# Antibody mutations against a copper A domain protein

The target is cytochrome oxidase subunit II copper A binding domain-containing protein.

Target sequence: MHRRTMIALLAGSALGAARLAAETPAEIRISAKKFEFHPNRVTVKAGQPVMLVLTSEDRIHGFKMPDLGVRTDIVPGQETRVALLPTKPGSFTFFCDVFCGGGHEDMDGTLIVAA

Starting antibody Fv, numbered sequentially along each chain: VH: QVQLVQSGAEVKKPGASVKVSCKASGYTSYFLATNWMRQAPGQGLEWMGWIEDADDESTYADKFQGRVTFTLDTSISTAYMELSRLRSDDTAVYYCARMYIRPGGRKLRVIWGQGTLVTVSS VL: DVVMTQSPLSLPVTLGQPASISCRSSQSLLDKHKINKLHWYLQKPGQSPQLLIYEENNRASGVPDRFSGSGSGTDFTLKISRVEAEDVGVYYCMQVLEEPYTFGQGTKLEIK

The two are predicted to dock like this:
């Protein structure tokens, strides 16, 4: 019996208690610096497990993707890992929610979940 | 414990300049921005502008453009506001407010200095 | 500039009773990520302002749960479920959507 299903995990003290299935998630790396995510457009397939690996090149940033229930900090000098199992096709905006300067309002990107 | 300590009260004549300091003490965190506000006696709050702590880039409210300068000295954790060509209607308490976040946290944190009274009189 | 209008400007309340303060902006404060860019501050007598509520409804660290914020777009409300003596002071809303950032006129809360 194993299963699990965590729609999203937060790094740090938040814990998706179960890592489900033997399948290794595809890793997708996103770097942050003022005022952009790179890449700012990421495509994944519905039903495939994904591990977002977030890094910062300069300072602390936020990573918030509210339609998938994701929020974490991106702290310089470490990798922040977010597990996803996106099941619905669509486009999901993520953005920085930690003030980082005058261009902060436009620091965003899109996760595209393809059928 | 985090505190911002501002320089003491000043009395100035019209046409002079004033430089107010704002020193952070008692903590190490990620400062994001330093805002400057003022409050004339018996009046509400007025935003003068802000400076980004990382890049030293300043934005000034149009009303103060050309008369105000914000600077930072990160080696002593101190922000400065200098206002020139003072007029009697610049009499106010001047506040710094520094925005920051702690590692692992998501709550906005803002701390204000105690205020600096600048009196402009002939 | 975005004009912030508070009401009432003077708010006498009986100790232990609820209080409500309104703040209206001349334009929507909702940003492209659906976040309302409005803060509430309290300036107690003789003190500098302190942050109570950020981004419409998030309590700042250390702020009691009797304070709550609500609203969206152009109309916002700060509520105090049960006023205590230490709540006396002037309350300000502040918009942080467009520079120059602007404050409401202030609401002076007093115990009657």
């Amino acid at each position: 019996m194993h299963r699990r299903t965590m729609i999203a995990l937060l790094a740090g003290s938040a814990l998706g208690a179960a890592r489900l299935a033997a399948e290794t998630p595809a890793e997708i790396r996103i770097s942050a610096k003022k005022f952009e995510f790179h890449p700012n457009r990421v495509t994944v397939k519905a039903g495939q497990p994904v591990m977002l690996v977030l890094t910062s090149e300069d300072r602390i940033h936020g990573f918030k993707m509210p339609d998938l229930g994701v929020r974490t900090d991106i702290v310089p000098g470490q990798e922040t890992r977010v597990a996803l199992l996106p099941t619905k096709p669509g486009s999901f905006t993520f953005f920085c929610d930690v003030f980082c300067g005058g261009g902060h309002e436009d620091m965003d990107g899109t996760l595209i979940v393809a059928a | 414990q985090v505190q911002l300590v501002q320089s003491g009260a000043e009395v100035k004549k019209p046409g002079a300049s004033v430089k107010v300091s704002c020193k952070a003490s008692g903590y190490t965190s990620y400062f994001l921005a330093t805002n400057w506000m003022r409050q004339a006696p018996g009046q509400g709050l007025e935003w003068m502008g802000w400076i980004e702590d990382a890049d030293d880039e300043s934005t000034y409210a149009d009303k103060f453009q050309g008369r105000v300068t914000f600077t930072l000295d990160t080696s002593i954790s101190t922000a400065y506001m200098e206002l020139s060509r003072l007029r009697s209607d610049d009499t106010a308490v001047y506040y710094c407010a520094r925005m920051y976040i702690r590692p692992g946290g998501r709550k906005l944190r803002v701390i204000w200095g105690q205020g600096t009274l600048v009196t402009v009189s002939s | 500039d975005v004009v912030m209008t508070q009401s009432p400007l003077s708010l006498p309340v009986t100790l232990g009773q609820p209080a409500s303060i309104s703040c209206r902006s001349s334009q929507s404060l909702l940003d492209k990520h659906k976040i309302n860019k409005l803060h509430w501050y309290l300036q107690k007598p003789g003190q500098s302002p302190q942050l109570l509520i950020y981004e419409e409804n998030n309590r700042a660290s250390g702020v009691p749960d009797r304070f709550s914020g609500s609203g969206s777009g152009t109309d916002f409300t700060l509520k105090i479920s049960r006023v205590e003596a230490e709540d006396v002071g002037v309350y300000y809303c502040m918009q942080v959507l467009e520079e120059p950032y602007t404050f409401g006129q202030g609401t002076k809360l007093e115990i009657k």

All structures and outcomes here are computed predictions, unverified by measurement.

## Trial 1: Serine in place of heavy-chain Trp50

How does serine in place of heavy-chain Trp50 rate as a change to binding?

Prediction: Harmful, most likely. This CDR-H2 tryptophan rests against target Phe99, and with serine the antibody cannot be placed reliably on the target. The small side chain probably cannot replace that broad aromatic surface. Trp50 stays.

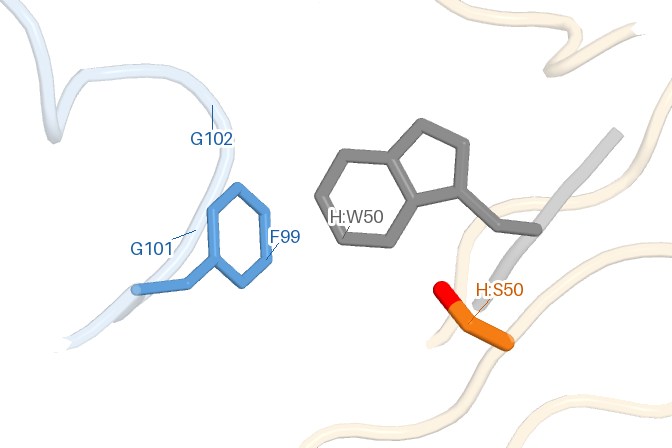
Serine (orange) in place of heavy-chain Trp50 (gray), with target Phe99, Gly101 and Gly102 (blue). In every panel, a dashed line is a polar contact in that particular model; only those that persist from model to model count as bonds in the text.

## Trial 2: Tyrosine in place of light-chain Lys37

Does the antibody attach better with tyrosine in place of light-chain Lys37?

Prediction: No, it attaches less well. This CDR-L1 lysine has no consistent target contact, and the variant's binding geometry is uncertain, so contacts do not explain the loss. Lys37 stays.

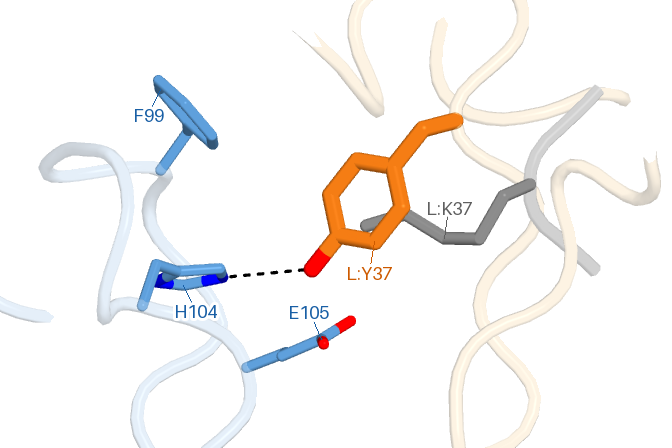
Tyrosine in place of light-chain Lys37, with target Phe99, His104 and Glu105.

## Trial 3: Proline in place of light-chain His33

Does proline in place of light-chain His33 gain or lose affinity relative to the working design?

Prediction: It loses affinity. In CDR-L1, histidine lies against target Phe95 and Asp108 and hydrogen-bonds to the latter. The variant finds no dependable placement, perhaps because proline cannot donate that bond and constrains the loop. His33 stays.

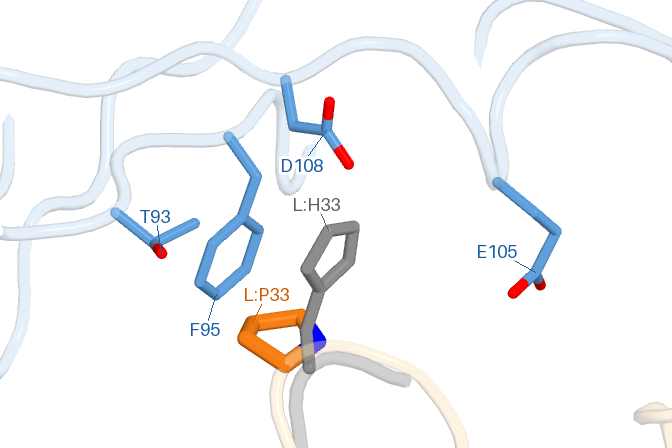
Proline in place of light-chain His33, overlaid on the earlier pose, with target Thr93, Phe95, Glu105 and Asp108.

## Trial 4: Tyrosine in place of heavy-chain Arg106

How would tyrosine in place of heavy-chain Arg106 change the interaction?

Prediction: It would strengthen it greatly. This CDR-H3 arginine presses against target Arg71 and sits near target Lys64, crowding positive charges together. Uncharged tyrosine meets target Arg71 and Val98. Relief of repulsion is plausibly part of the gain. The mutation joins the working design.

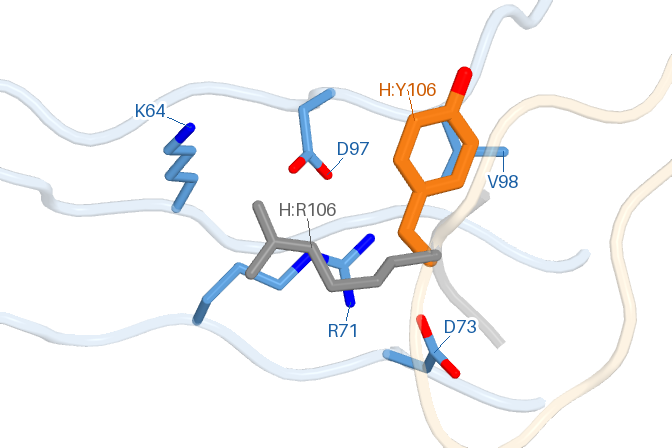
Tyrosine in place of heavy-chain Arg106, with target Lys64, Arg71 and Val98.

## Trial 5: Glutamine in place of heavy-chain Tyr106

How does glutamine in place of heavy-chain Tyr106 rate for binding?

Prediction: Very harmful, most likely. Glutamine still meets target Arg71 but loses target Val98, and heavy-chain Ala54 parts from target Arg59. Because glutamine is uncharged, charge alone cannot account for this position. The lost contacts may contribute, but the cause is uncertain. Tyr106 stays.

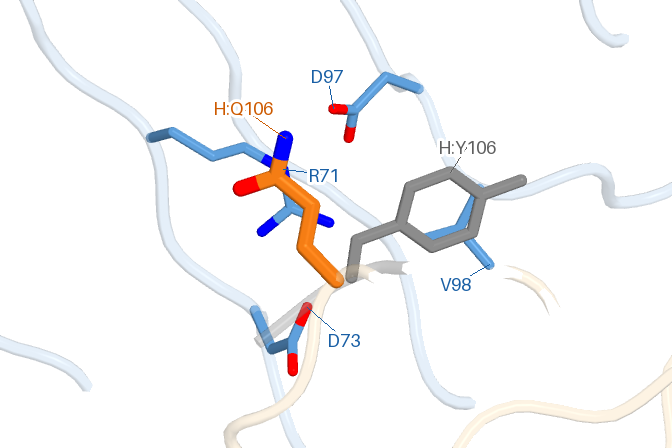
Glutamine in place of heavy-chain Tyr106, with target Arg71 and Val98.

## Trial 6: Leucine in place of heavy-chain Pro103

With leucine in place of heavy-chain Pro103, does the antibody attach better than before?

Prediction: Yes, it attaches better. This CDR-H3 proline only grazes target Ile60 and Asp73, whereas leucine settles against target Val75. Its longer aliphatic side chain probably reaches a hydrophobic surface that proline misses. Leu103 is carried forward with Tyr106.

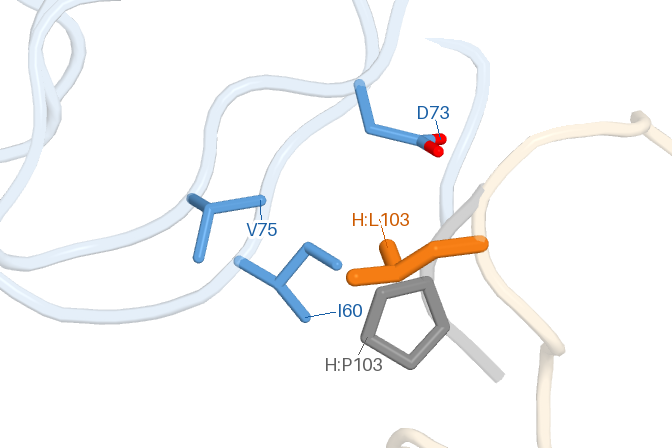
Leucine in place of heavy-chain Pro103, with target Ile60, Asp73 and Val75.

## Trial 7: Phenylalanine in place of heavy-chain Leu103

Is affinity gained or lost with phenylalanine in place of heavy-chain Leu103?

Prediction: Affinity falls. Phenylalanine gives up target Val75 and finds no lasting partner. The salt bridge from heavy-chain Glu57 to target Lys34 also disappears, as does the backbone hydrogen bond from heavy-chain Gly104 to target Asp73. Shape seems to matter alongside hydrophobicity. Leu103 stays.

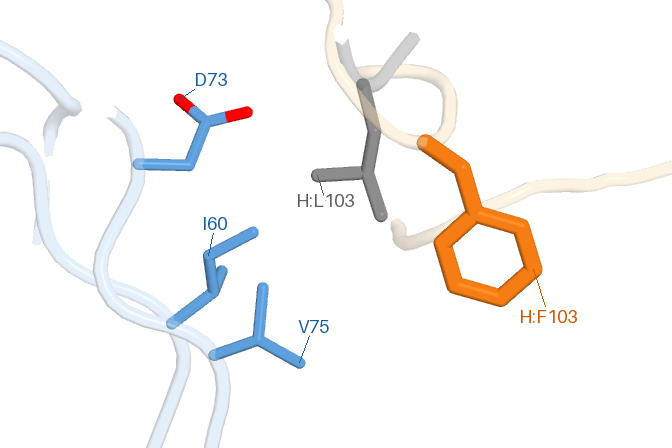
Phenylalanine in place of heavy-chain Leu103, with target Ile60, Asp73 and Val75.

## Trial 8: Phenylalanine in place of heavy-chain Tyr30

What would phenylalanine in place of heavy-chain Tyr30 do to the interaction?

Prediction: It likely wouldn't change it. Either ring at this CDR-H1 position leans on target Ile60, suggesting that the hydroxyl adds little. The working design keeps Tyr30.

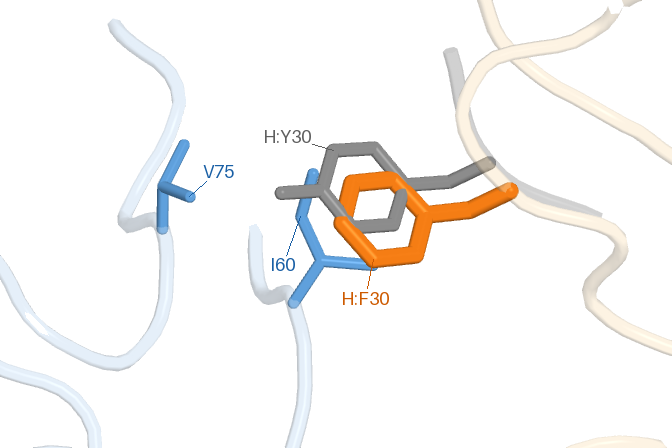
Phenylalanine in place of heavy-chain Tyr30, with target Ile60 and Val75.

## Trial 9: Serine in place of heavy-chain Tyr106

How should serine in place of heavy-chain Tyr106 be rated for binding?

Prediction: Neutral, most likely. In the current working design, tyrosine rests only against target Arg71, which serine just brushes. The ring appears dispensable here, supporting the idea that its earlier advantage comes largely from removing arginine. Tyr106 stays.

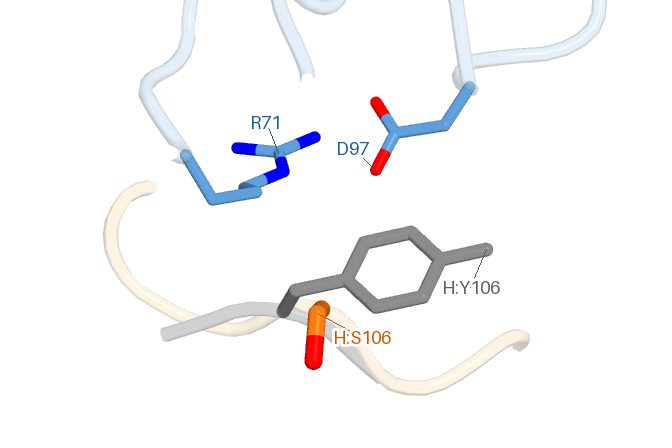
Serine in place of heavy-chain Tyr106, with target Arg71 and Asp97.

## Trial 10: Lysine in place of heavy-chain Tyr106

Does lysine in place of heavy-chain Tyr106 make the antibody attach better?

Prediction: No, it attaches far less well. Contact with target Arg71 becomes marginal, and heavy-chain Met99 loses target Phe99. Serine gives up similar contact with Arg71 harmlessly, so the restored positive charge is the likelier problem. Tyr106 stays.

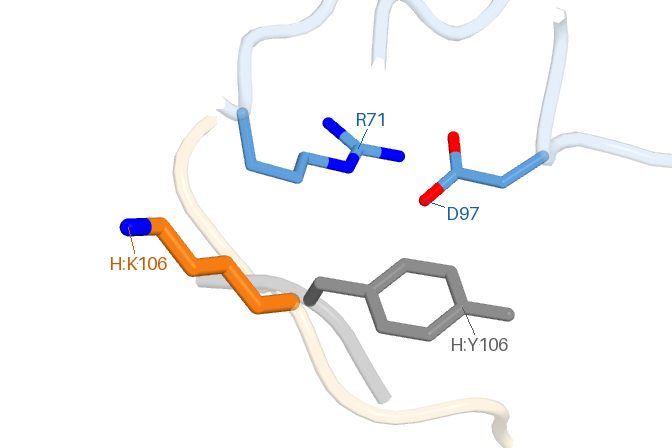
Lysine in place of heavy-chain Tyr106, with target Arg71 and Asp97.

## Trial 11: Aspartate in place of heavy-chain Tyr106

Does the working design gain or lose affinity with aspartate in place of heavy-chain Tyr106?

Prediction: Neither gain nor loss. Aspartate, like tyrosine, lies against target Arg71, but no salt bridge appears. Negative charge seems tolerated without being rewarded. Tyr106 stays.

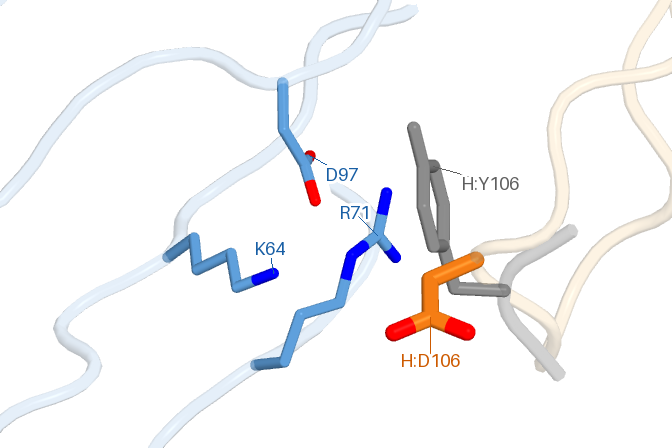
Aspartate in place of heavy-chain Tyr106, with target Lys64, Arg71 and Asp97.

## Trial 12: Arginine in place of heavy-chain Glu52

How would arginine in place of heavy-chain Glu52 alter the interaction?

Prediction: It would weaken it greatly. This CDR-H2 glutamate forms a salt bridge with target Lys34 and touches target Gly101. With arginine, no convincing bound arrangement emerges. Reversing the charge probably turns attraction into repulsion. Glu52 stays.

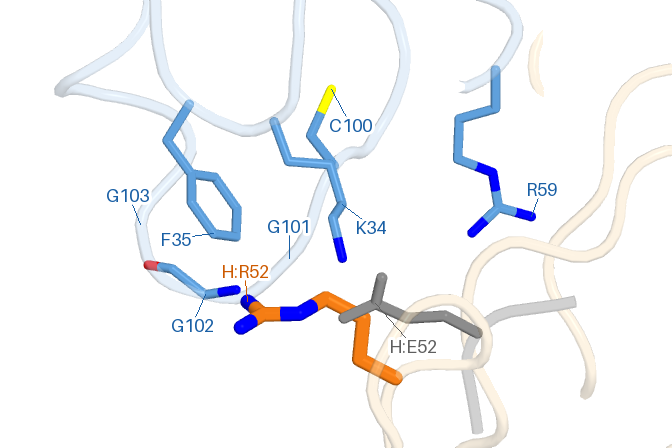
Arginine in place of heavy-chain Glu52, with target Lys34, Arg59 and Gly101.

## Trial 13: Glycine in place of heavy-chain Tyr106

As a change to binding, how does glycine in place of heavy-chain Tyr106 rate?

Prediction: Neutral, most likely. Glycine scarcely reaches target Arg71, tyrosine's packing partner. Apparently no side chain is required here. That leaves glutamine's large loss, seen with heavy-chain Pro103 still present, without a simple explanation. Tyr106 stays.

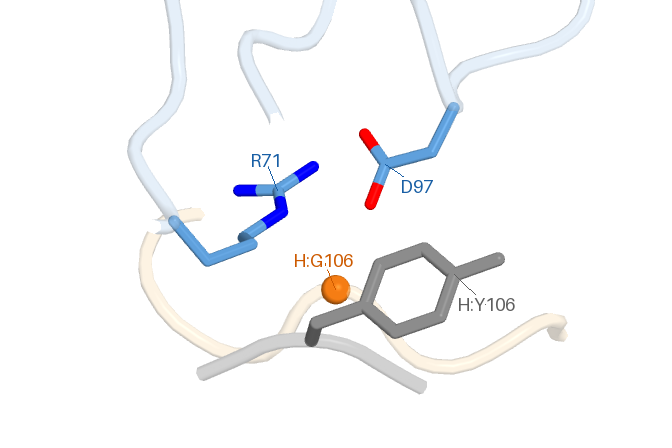
Glycine in place of heavy-chain Tyr106, with target Arg71 and Asp97.

## Trial 14: Isoleucine in place of light-chain Leu97

Is attachment better with isoleucine in place of light-chain Leu97?

Prediction: No, about as before. Neither residue at this CDR-L3 position consistently touches the target, so exchanging similar side chains presumably leaves the interface undisturbed. Leu97 stays.

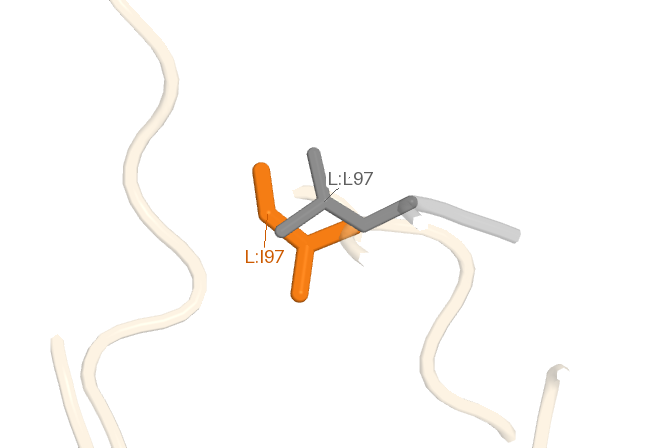
Isoleucine in place of light-chain Leu97, with no target residue near enough to draw.

## Trial 15: Tyrosine in place of heavy-chain Ala54

Does the variant with tyrosine in place of heavy-chain Ala54 gain or lose affinity?

Prediction: It gains affinity. In CDR-H2, alanine touches only target Arg59, while tyrosine spans target Asp58 and Arg59. Nearby, heavy-chain Glu52 gains a salt bridge to target Arg59, and heavy-chain Asp55 and Glu57 settle against target Lys34 and Gly101, respectively. The ring probably covers more surface and helps seat the acidic loop. Tyr54 is kept.

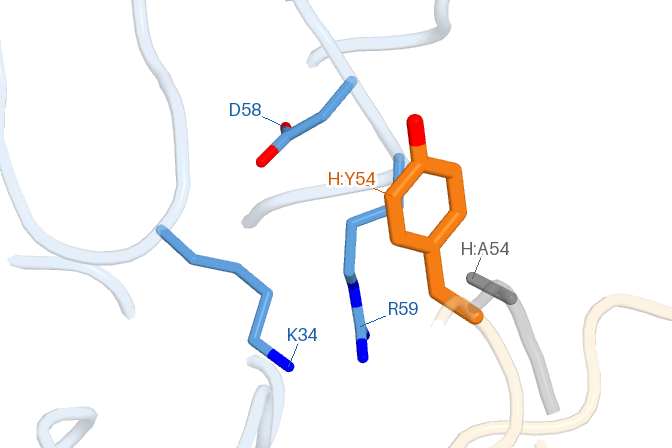
Tyrosine in place of heavy-chain Ala54, with target Lys34, Asp58 and Arg59.

## Heavy-chain Tyr54, Leu103 and Tyr106 together

The highest-ranked design carries these three mutations. Its interface is modelled with confidence, and it is predicted to bind far better than the start.

Final sequence: VH: QVQLVQSGAEVKKPGASVKVSCKASGYTSYFLATNWMRQAPGQGLEWMGWIEDYDDESTYADKFQGRVTFTLDTSISTAYMELSRLRSDDTAVYYCARMYIRLGGYKLRVIWGQGTLVTVSS VL: DVVMTQSPLSLPVTLGQPASISCRSSQSLLDKHKINKLHWYLQKPGQSPQLLIYEENNRASGVPDRFSGSGSGTDFTLKISRVEAEDVGVYYCMQVLEEPYTFGQGTKLEIK

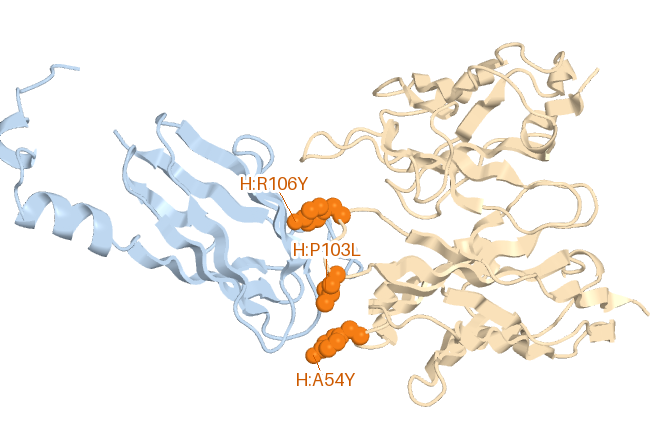
The whole final complex, with the target pale blue, the antibody pale orange and the side chains that differ from the start as orange spheres.

## What this target wants from a binder

The predictions favor an acidic CDR-H2, with heavy-chain Glu52, Asp55 and Glu57 pairing with target Lys34, and Glu52 also reaching target Arg59. They favor large aromatic residues alongside: heavy-chain Trp50 against target Phe99, and heavy-chain Tyr54 across target Asp58 and Arg59. At heavy-chain position 30, tyrosine and phenylalanine suit target Ile60 about equally.

In CDR-H3, they favor leucine at heavy-chain position 103 against target Val75, beside the backbone hydrogen bond from heavy-chain Gly104 to target Asp73. Heavy-chain position 106 accepts tyrosine, serine, aspartate or glycine. Light-chain His33 supplies both packing on target Phe95 and a hydrogen bond to target Asp108.

Other modelled contacts are untested by mutation. Heavy-chain Leu32, Ala33, Met99 and Ile101 cover the hydrophobic target residues Ile60, Val98 and Phe99. Light-chain Ile35 meets target Phe95, and light-chain Lys32 pairs with target Asp106 and Asp108.

The predictions weigh most heavily against positive charge at heavy-chain positions 52 and 106, and against glutamine at 106. They also disfavor serine at heavy-chain 50, proline or phenylalanine at heavy-chain 103, proline at light-chain 33 and tyrosine at light-chain 37.